# Mutations in a minibinder against 5-formyltetrahydrofolate cyclo-ligase

The target is 5-formyltetrahydrofolate cyclo-ligase from Leptotrichia hongkongensis.

Target sequence: MVSYIENVQNIMIFMDMKTEVKITKLLELYPKKNFFISKITNSKNREMKINKYNKNELILHKFGYYESSSNDFYDEEILDVVIVPALAFDSKKNRIGFGGGYYDTFLEKVRKKNNKVLFIGVCYDFQIIDSVPTEKHDITLDFVVSESKIII

Starting binder: MEREKSREERKEEFRELFEEFLKDGGTIEGYIKFVAEFKEMVEEGEFSKEDVFAALIFFAIEFVPLKRSGELNDEDVEYFKELFEELMELIRKL

Predicted structure:
């Protein structure tokens, strides 16, 4: 067991919307971990960067999610875990995103910089469907967690 | 009445219990203790379904690297699965 203790420190979360798992509860339960959130920095290129979470810097983006008002960005290479939102997931750990391609672009970039990072889908049971249509460049997640299922 | 601590006091107890779990290397015994105490707090109404789910997610995050590393034998893996099932049962009851 002892080798496990220092493995996960830098966690990217999404700022949960009404229909999503309330992942921001992790902030309350694990205050000594480092949490990061996304900020859209170039919609033409579908580019996102990460800020360290700070509750005093939150602003509402026109797409309905909260992001940081800060432009103090961190290199994605530091991330240990990325918690990935989606509309749906399947048992092969594929996902249906929100259609903008931001997470697909981001995850591809992160994987290229750091091949040890874990991509974790978090959802409710009803968001797990039989089959997600996939394309050859889609990023497969490392595992998916719901209230009654862990898909590894 | 010793069970009617304030919400903030209970959150601090959870953080302390979780920190001890992490420092003591996340042993099966420590995990069992953590789940048992967390389950009691949930039954007393201090945590929402979402809080319990967030705890489950975090345990899953910490467990996967251990399983991949090969440091857990089959018996340890089975004990961790039982602990996950206990947390999932708590979620179902809320």
């Amino acid at each position: 067991m002892v080798s496990y203790i220092e493995n996960v420190q830098n966690i990217m979360i999404f700022m949960d919307m009404k229909t999503e798992v309330k992942i921001t509860k992790l902030l309350e339960l694990y205050p000594k971990k480092n949490f990061f959130i996304s900020k859209i920095t170039n919609s033409k290129n579908r580019e996102m960067k990460i800020n360290k979470y700070n509750k005093n810097e939150l602003i509402l983006h026109k797409f309905g999610y909260y992001e940081s008002s800060s432009n103090d960005f961190y290199d994605e290479e530091i991330l240990d875990v990325v918690i990935v939102p989606a509309l749906a997931f399947d048992s092969k750990k594929n996902r249906i995103g929100f259609g903008g391609g931001y997470y697909d672009t981001f995850l591809e970039k992160v994987r290229k910089k750091n091949n040890k990072v874990l991509f974790i889908g978090v959802c409710y049971d009803f968001q797990i469907i039989d089959s997600v249509p996939t394309e050859k460049h889609d990023i497969t997640l490392d595992f998916v967690v719901s209230e009654s299922k862990i898909i590894i | 009445m010793e069970r009617e601590k304030s919400r903030e006091e209970r959150k601090e107890e959870f953080r302390e219990l979780f920190e001890e779990f992490l420092k003591d290397g996340g042993t099966i015994e420590g995990y069992i203790k953590f789940v048992a105490e967390f389950k009691e707090m949930v039954e007393e109404g201090e945590f929402s379904k979402e809080d319990v789910f967030a705890a489950l997610i975090f345990f899953a995050i910490e467990f996967v690297p251990l399983k991949r590393s090969g440091e857990l034998n089959d018996e340890d893996v089975e004990y961790f699965k039982e602990l996950f099932e206990e947390l999932m049962e708590l979620i179902r009851k809320l």

All structures and mutation effects described here come from computational prediction, not measurement.

## Design 1: F58I/R92Q

The starting binder, the first template, has no reliable placement on the target, so F58 and R92 have no assignable contacts. With F58I/R92Q, predicted binding improves greatly, and this design becomes the template. I58, on binder helix 3, sits against target L26, L29 and Y30, while Q92 only grazes target E147 and S148. Isoleucine plausibly suits that hydrophobic patch, although neither mutation is tested alone.

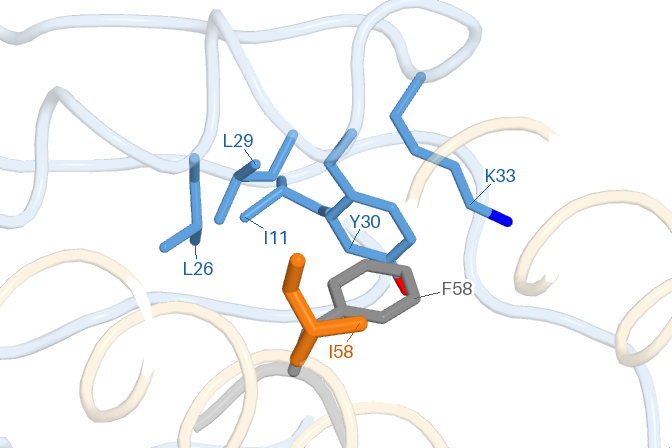
F58I with target I11, L26, L29, Y30 and K33, showing the old side chain in gray, the new in orange and target residues in blue. Throughout, dashed lines are the polar contacts of just the one model drawn; a bond that most other predictions lack is treated as absent in the text.

## Design 2: F53H/L66M/M88R

Binder F53 contacts target V21, Y124, S146 and E147, L66 brushes target I5, and M88 lies along target E147 to I150. Adding F53H/L66M/M88R is expected to make binding much weaker, so the template stays. The binder no longer docks reliably, possibly because two hydrophobic contact residues turn polar.

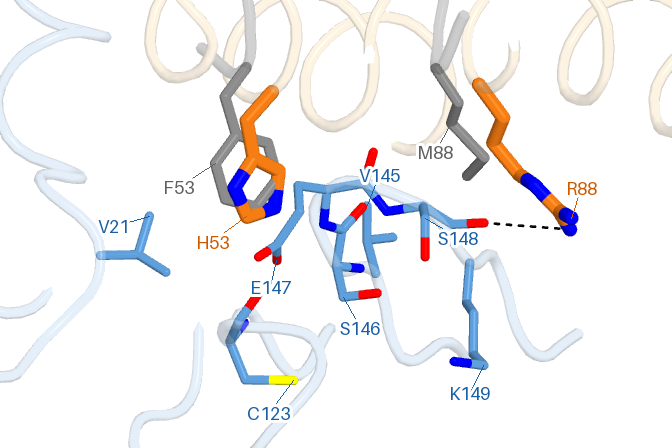
F53H and M88R with target V21, C123 and V145 to K149.

## Design 3: F14A/L56Y

Binder F14 rests on target L29, and L56 on target V145. Against the template, F14A/L56Y loses on predicted affinity and is dropped. Y56 adds hydrogen bonds to the backbone of target S146 and K149, but A14 makes no stable contact, and binder F18 and I61 leave target Y30. The lost packing may outweigh the new bonds.

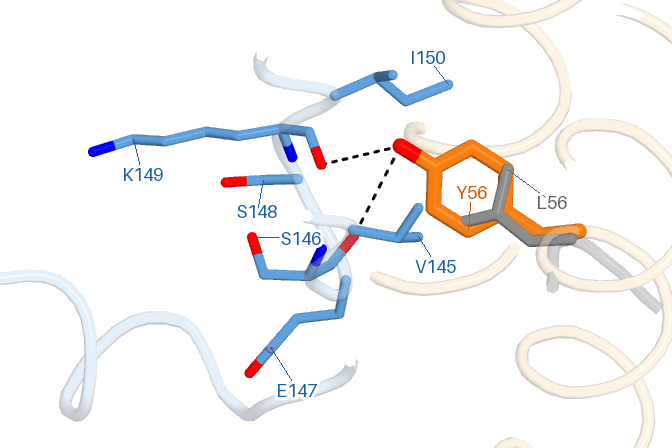
L56Y with target V145 to I150.

## Design 4: E62W/L66V

Binder E62 hydrogen-bonds to target Y30 and forms a salt bridge with target K33, while L66 grazes target I5. E62W/L66V hurts modelled binding severely and is discarded. No dependable pose remains, perhaps because tryptophan adds bulk and cannot keep the salt bridge.

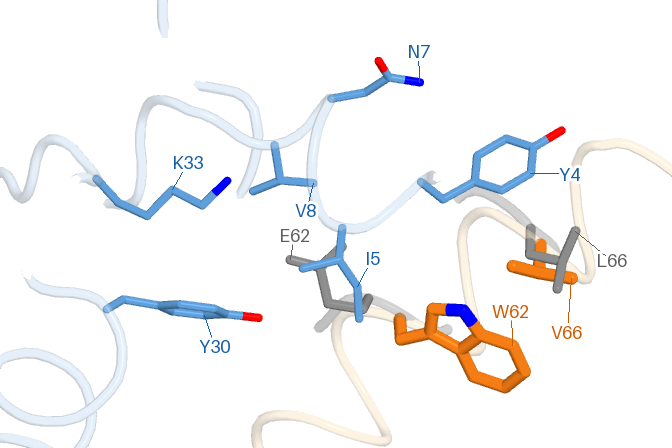
E62W and L66V with target I5, N7, Y30 and K33.

## Design 5: E19R/R68Q/F84R

Binder E19 and R68 form salt bridges with target K32 and D142, respectively, and F84 contacts target I150. The predicted verdict on E19R/R68Q/F84R is greatly reduced binding, and the template stands. Placement becomes uncertain. Removing two charge pairs and charging a hydrophobic contact could each contribute.

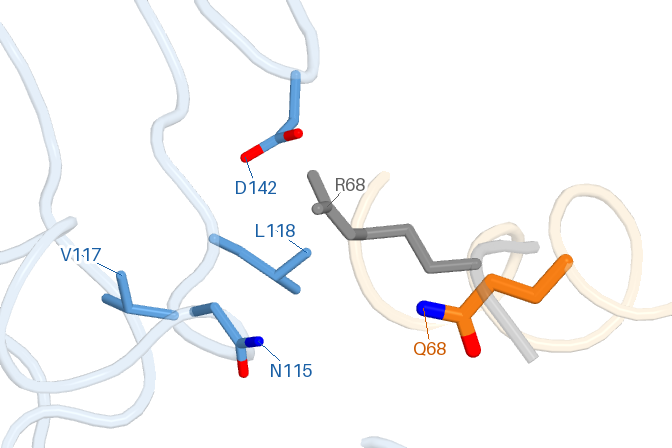
R68Q with target N115, V117, L118 and D142.

## Design 6: I58R/I91V

Binder I58 covers target L26, L29 and Y30, and I91 meets target E147. With I58R/I91V, computed binding worsens sharply, and neither mutation is kept. The binder shifts: R58 contacts target I5 and hydrogen-bonds to target Y30, V91 skims target E147, and binder F14, F18 and E19 lose contacts. The leucine patch probably accommodates a charged side chain poorly.

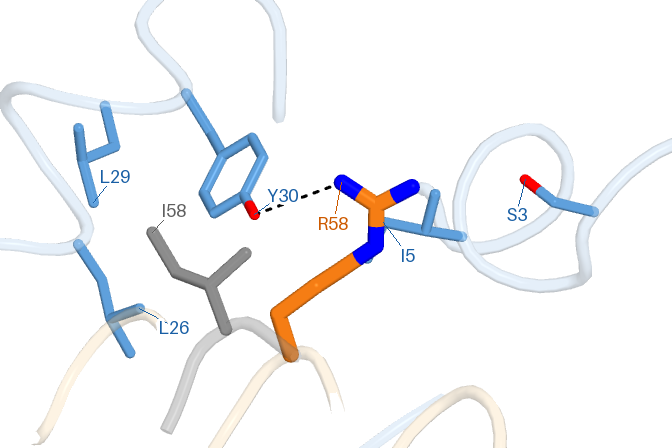
I58R with target S3, I5, L26, L29 and Y30.

## Design 7: L22A/F63W/Q92T

Binder F63 contacts target I152, while L22 lightly touches target N7 and K33, and Q92 target E147 and S148. Adding L22A/F63W/Q92T is predicted to weaken binding, so the template is retained. W63 moves onto target F143 and the A22 backbone hydrogen-bonds to target N7, but T92 has no stable partner. Binder I61 and P65 lose target Y30 and L118, suggesting that helix 3 seats less well.

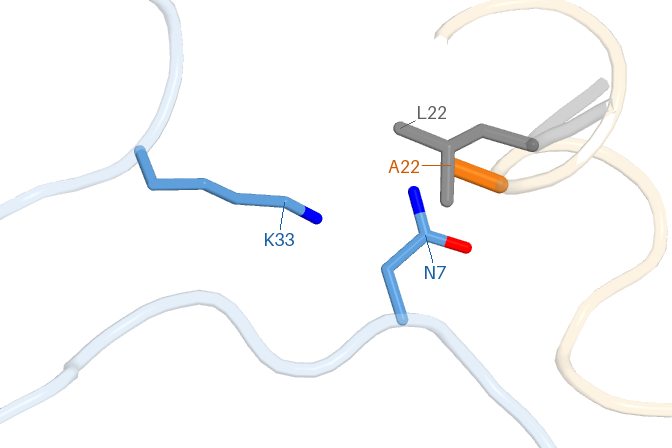
L22A with target N7 and K33.

## Design 8: K11V/R15V/L22E

Binder K11 pairs with target E28 but lies near the like-charged target K25. R15 hydrogen-bonds to the target E28 backbone and contacts target L29 and P31, while L22 grazes target N7 and K33. Against the template, K11V/R15V/L22E wins on predicted affinity and replaces it. Both valines contact target L29, V15 also meets target P31, and E22 forms a salt bridge with target K33. The new charge pair and reduced repulsion may outweigh the polar bonds given up.

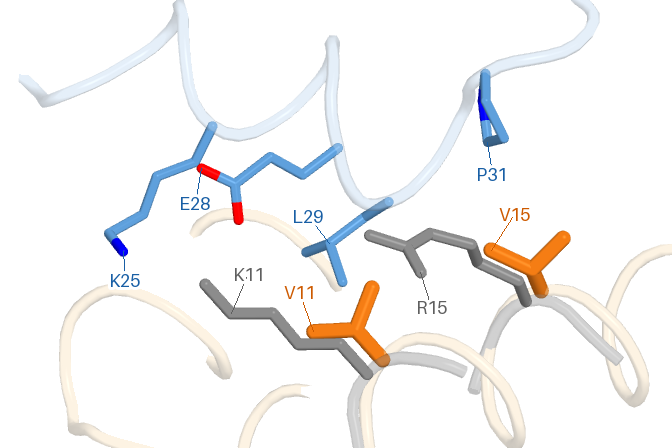
K11V and R15V with target K25, E28, L29 and P31.

## Design 9: P65K/I91K

Binder P65 lies against target I5, E6 and V8, and I91 against target E147. P65K/I91K helps modelled binding and is carried forward. K65 keeps target I5 and V8 and hydrogen-bonds to the target E6 backbone, while K91 bonds to the target E147 backbone. Lysine's reach probably suits these loop carbonyls, and removing proline may also steady helix 3.

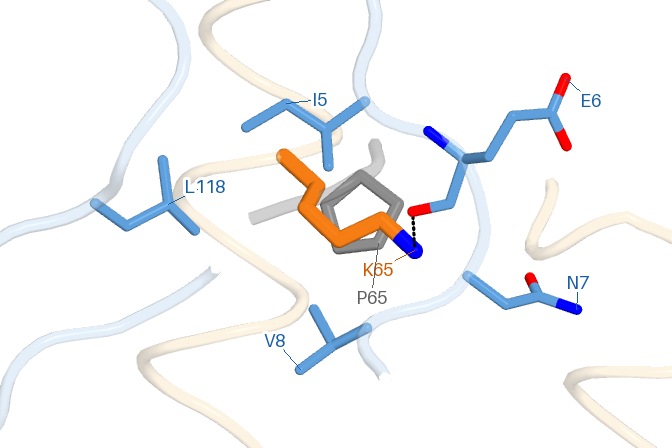
P65K with target I5 to V8 and L118.

## Design 10: E22D/E50L/K91L

Binder E22 pairs with target K33, E50 contacts target V21 and K25, and K91 bonds to the target E147 backbone. The computed verdict on E22D/E50L/K91L is much weaker binding, leaving the template unchanged. The shorter D22 scarcely reaches target K33, L50 lies against target K22 and K25, and L91 touches target E147 without a hydrogen bond. Losing both polar links is a likely cause.

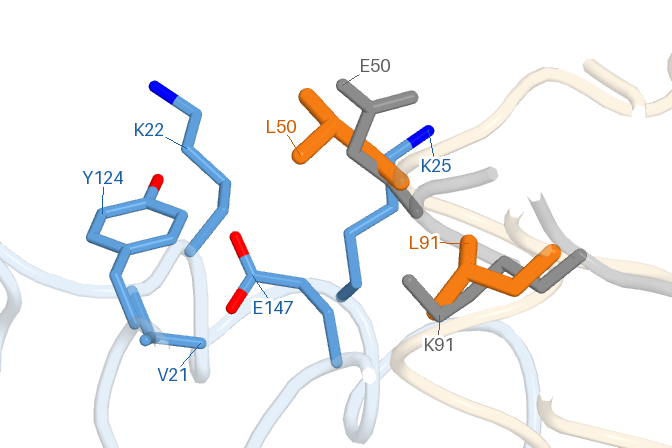
E50L and K91L with target V21, K22, K25, Y124 and E147.

## Design 11: A54E/R68E

Binder A54 sits against target K25 and L26. R68, although near target R111, pairs with target D142 and hydrogen-bonds to the backbone of target K116 and V117. With A54E/R68E, predicted binding worsens, and the pair is dropped. E54 contacts target K25 and L29, while E68 keeps only its packing against target L118. Losing arginine's polar network probably contributes.

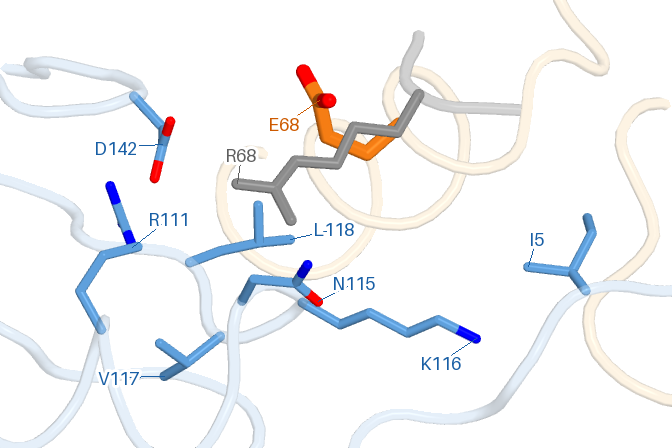
R68E with target R111, K116, V117, L118 and D142.

## Design 12: D24K

Binder D24, on helix 1, has no persistent target contact. Adding D24K is expected to make binding tighter, and this design becomes the template. K24 also lacks a stable partner. Elsewhere, binder F53 and I57 gain target V21 and I23, while binder D51 loses its salt bridge to target K25. These contacts do not clearly explain the gain.

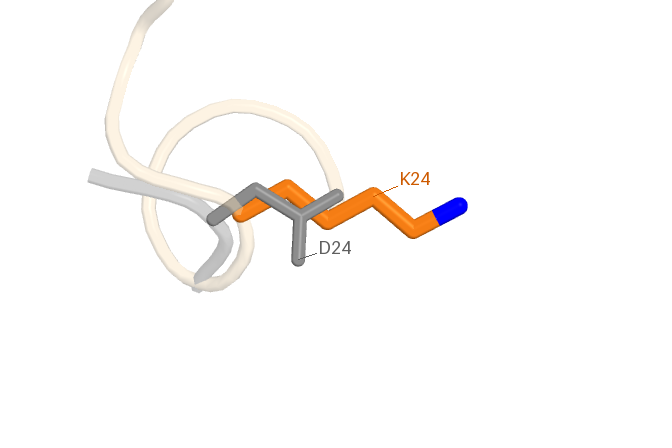
D24K, with no target residue near enough to draw.

## Design 13: V11I/E22H/F84D

Binder V11 contacts target L29, E22 pairs with target K33, and F84 rests on target F143 and I150. Against the template, V11I/E22H/F84D loses heavily on predicted affinity and is discarded. The binder cannot be placed reliably, plausibly because histidine forfeits the salt bridge and aspartate brings charge to a hydrophobic surface.

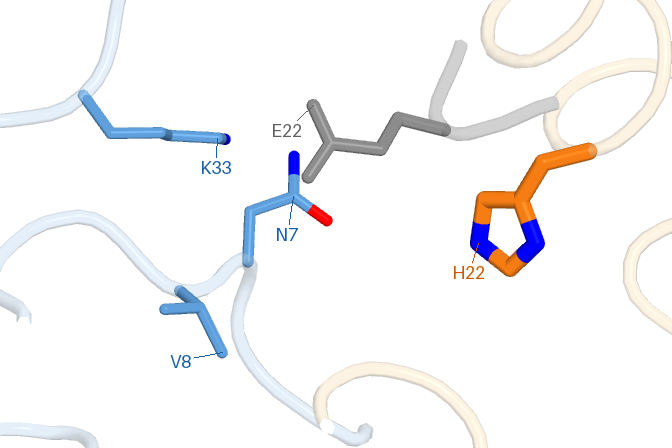
E22H, overlaid on the template's pose, with target N7, V8 and K33.

## Design 14: F53T/A54G/L66R

Binder F53 contacts target V21, V122 and S146, A54 meets target K25 and L26, and L66 skims target I5. F53T/A54G/L66R hurts computed binding and is not kept. R66 settles against target I5, but T53 and G54 make only glancing contacts. The smaller residues probably leave this part of the interface underfilled.

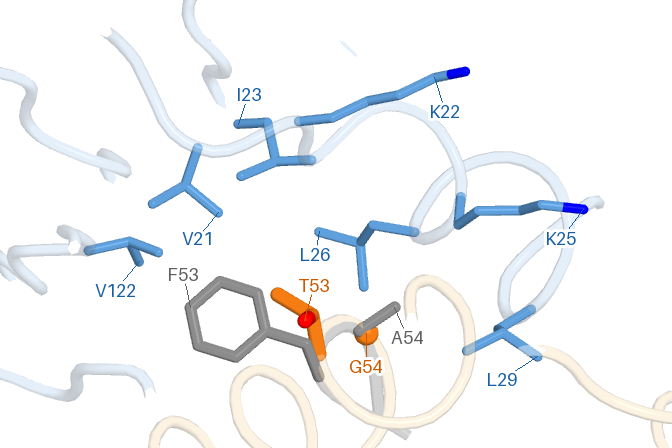
F53T and A54G with target V21, K22, K25, L26, L29 and V122.

## Design 15: E19R/E22N

Binder E19 and E22 form salt bridges with target K32 and K33. The predicted verdict on E19R/E22N is sharply reduced binding, so the template stays. Neither new residue holds a contact, the pose shifts, and binder V11 and F14 leave target L29. This suggests that the glutamates help anchor helix 1 to the positively charged loop.

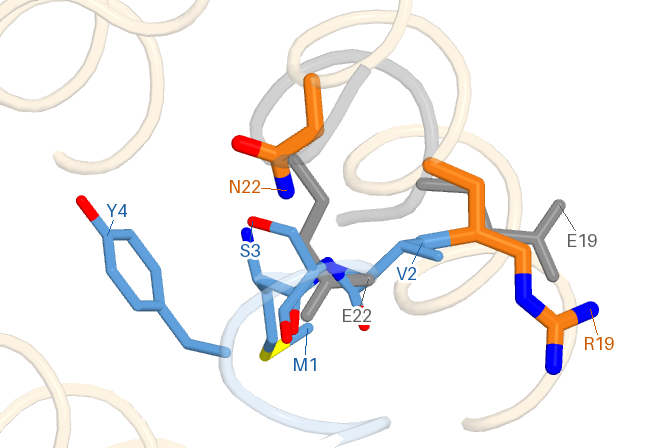
E19R and E22N, with the template overlaid on the variant's pose, beside target M1 to Y4.

## Design 16: F14G/A54T

Binder F14 rests on target L29, and A54 on target K25 and L26. With F14G/A54T, modelled binding worsens greatly, and both mutations are dropped. T54 additionally reaches target L29, but G14 has no stable contact, and binder V11 and F18 lose their former partners. Glycine removes the aromatic packing and may loosen helix 1, although threonine's effect cannot be separated.

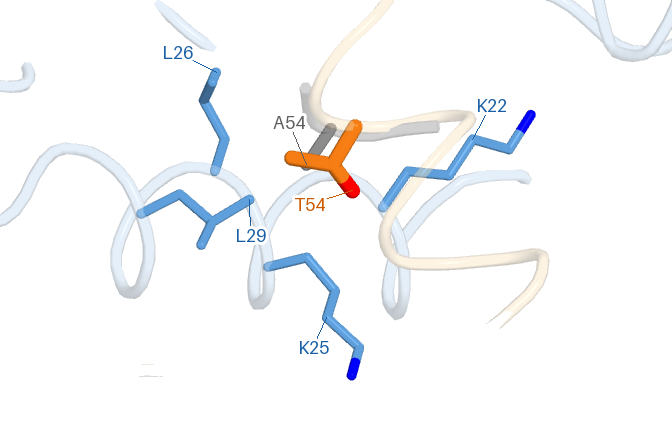
A54T with target K22, K25, L26 and L29.

## Final design

Design 12 is the best overall and is predicted to bind far better than the start, with a confidently modelled interface. It carries K11V/R15V/L22E/D24K/F58I/P65K/I91K/R92Q.

Final sequence: MEREKSREERVEEFVELFEEFEKKGGTIEGYIKFVAEFKEMVEEGEFSKEDVFAALIIFAIEFVKLKRSGELNDEDVEYFKELFEELMELKQKL

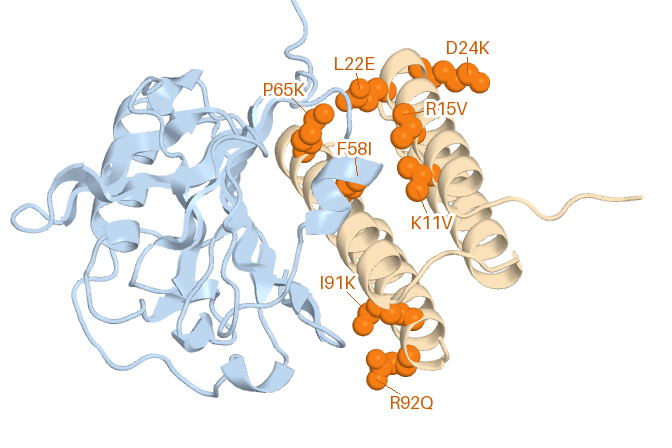
The final complex, with the target in pale blue, the binder in pale orange and side chains that differ from the start as orange spheres.

## What the predictions favor

Only D24K is tested alone, so preferences at other positions are inferred from grouped mutations. The predictions favor a hydrophobic center. Binder V11, F14, F18 and I58 cover the patch at target L26, L29 and Y30, and a large F53 beside a small A54 spans target V21, V122 and L26. On helix 4, binder F84 and M88 supply nonpolar bulk against target I150.

Around this center, the predictions favor long, charged side chains. Binder E19 and E22 pair with target K32 and K33, binder R68 pairs with target D142, and binder K65 and K91 reach the backbone of target E6 and E147.

The changes to avoid are charge at binder positions 58, 84 and 88, smaller residues at 14 and 53, and replacement of A54. Shortening, neutralizing or reversing the binder's salt-bridging side chains at 19, 22 and 68 is also disfavored.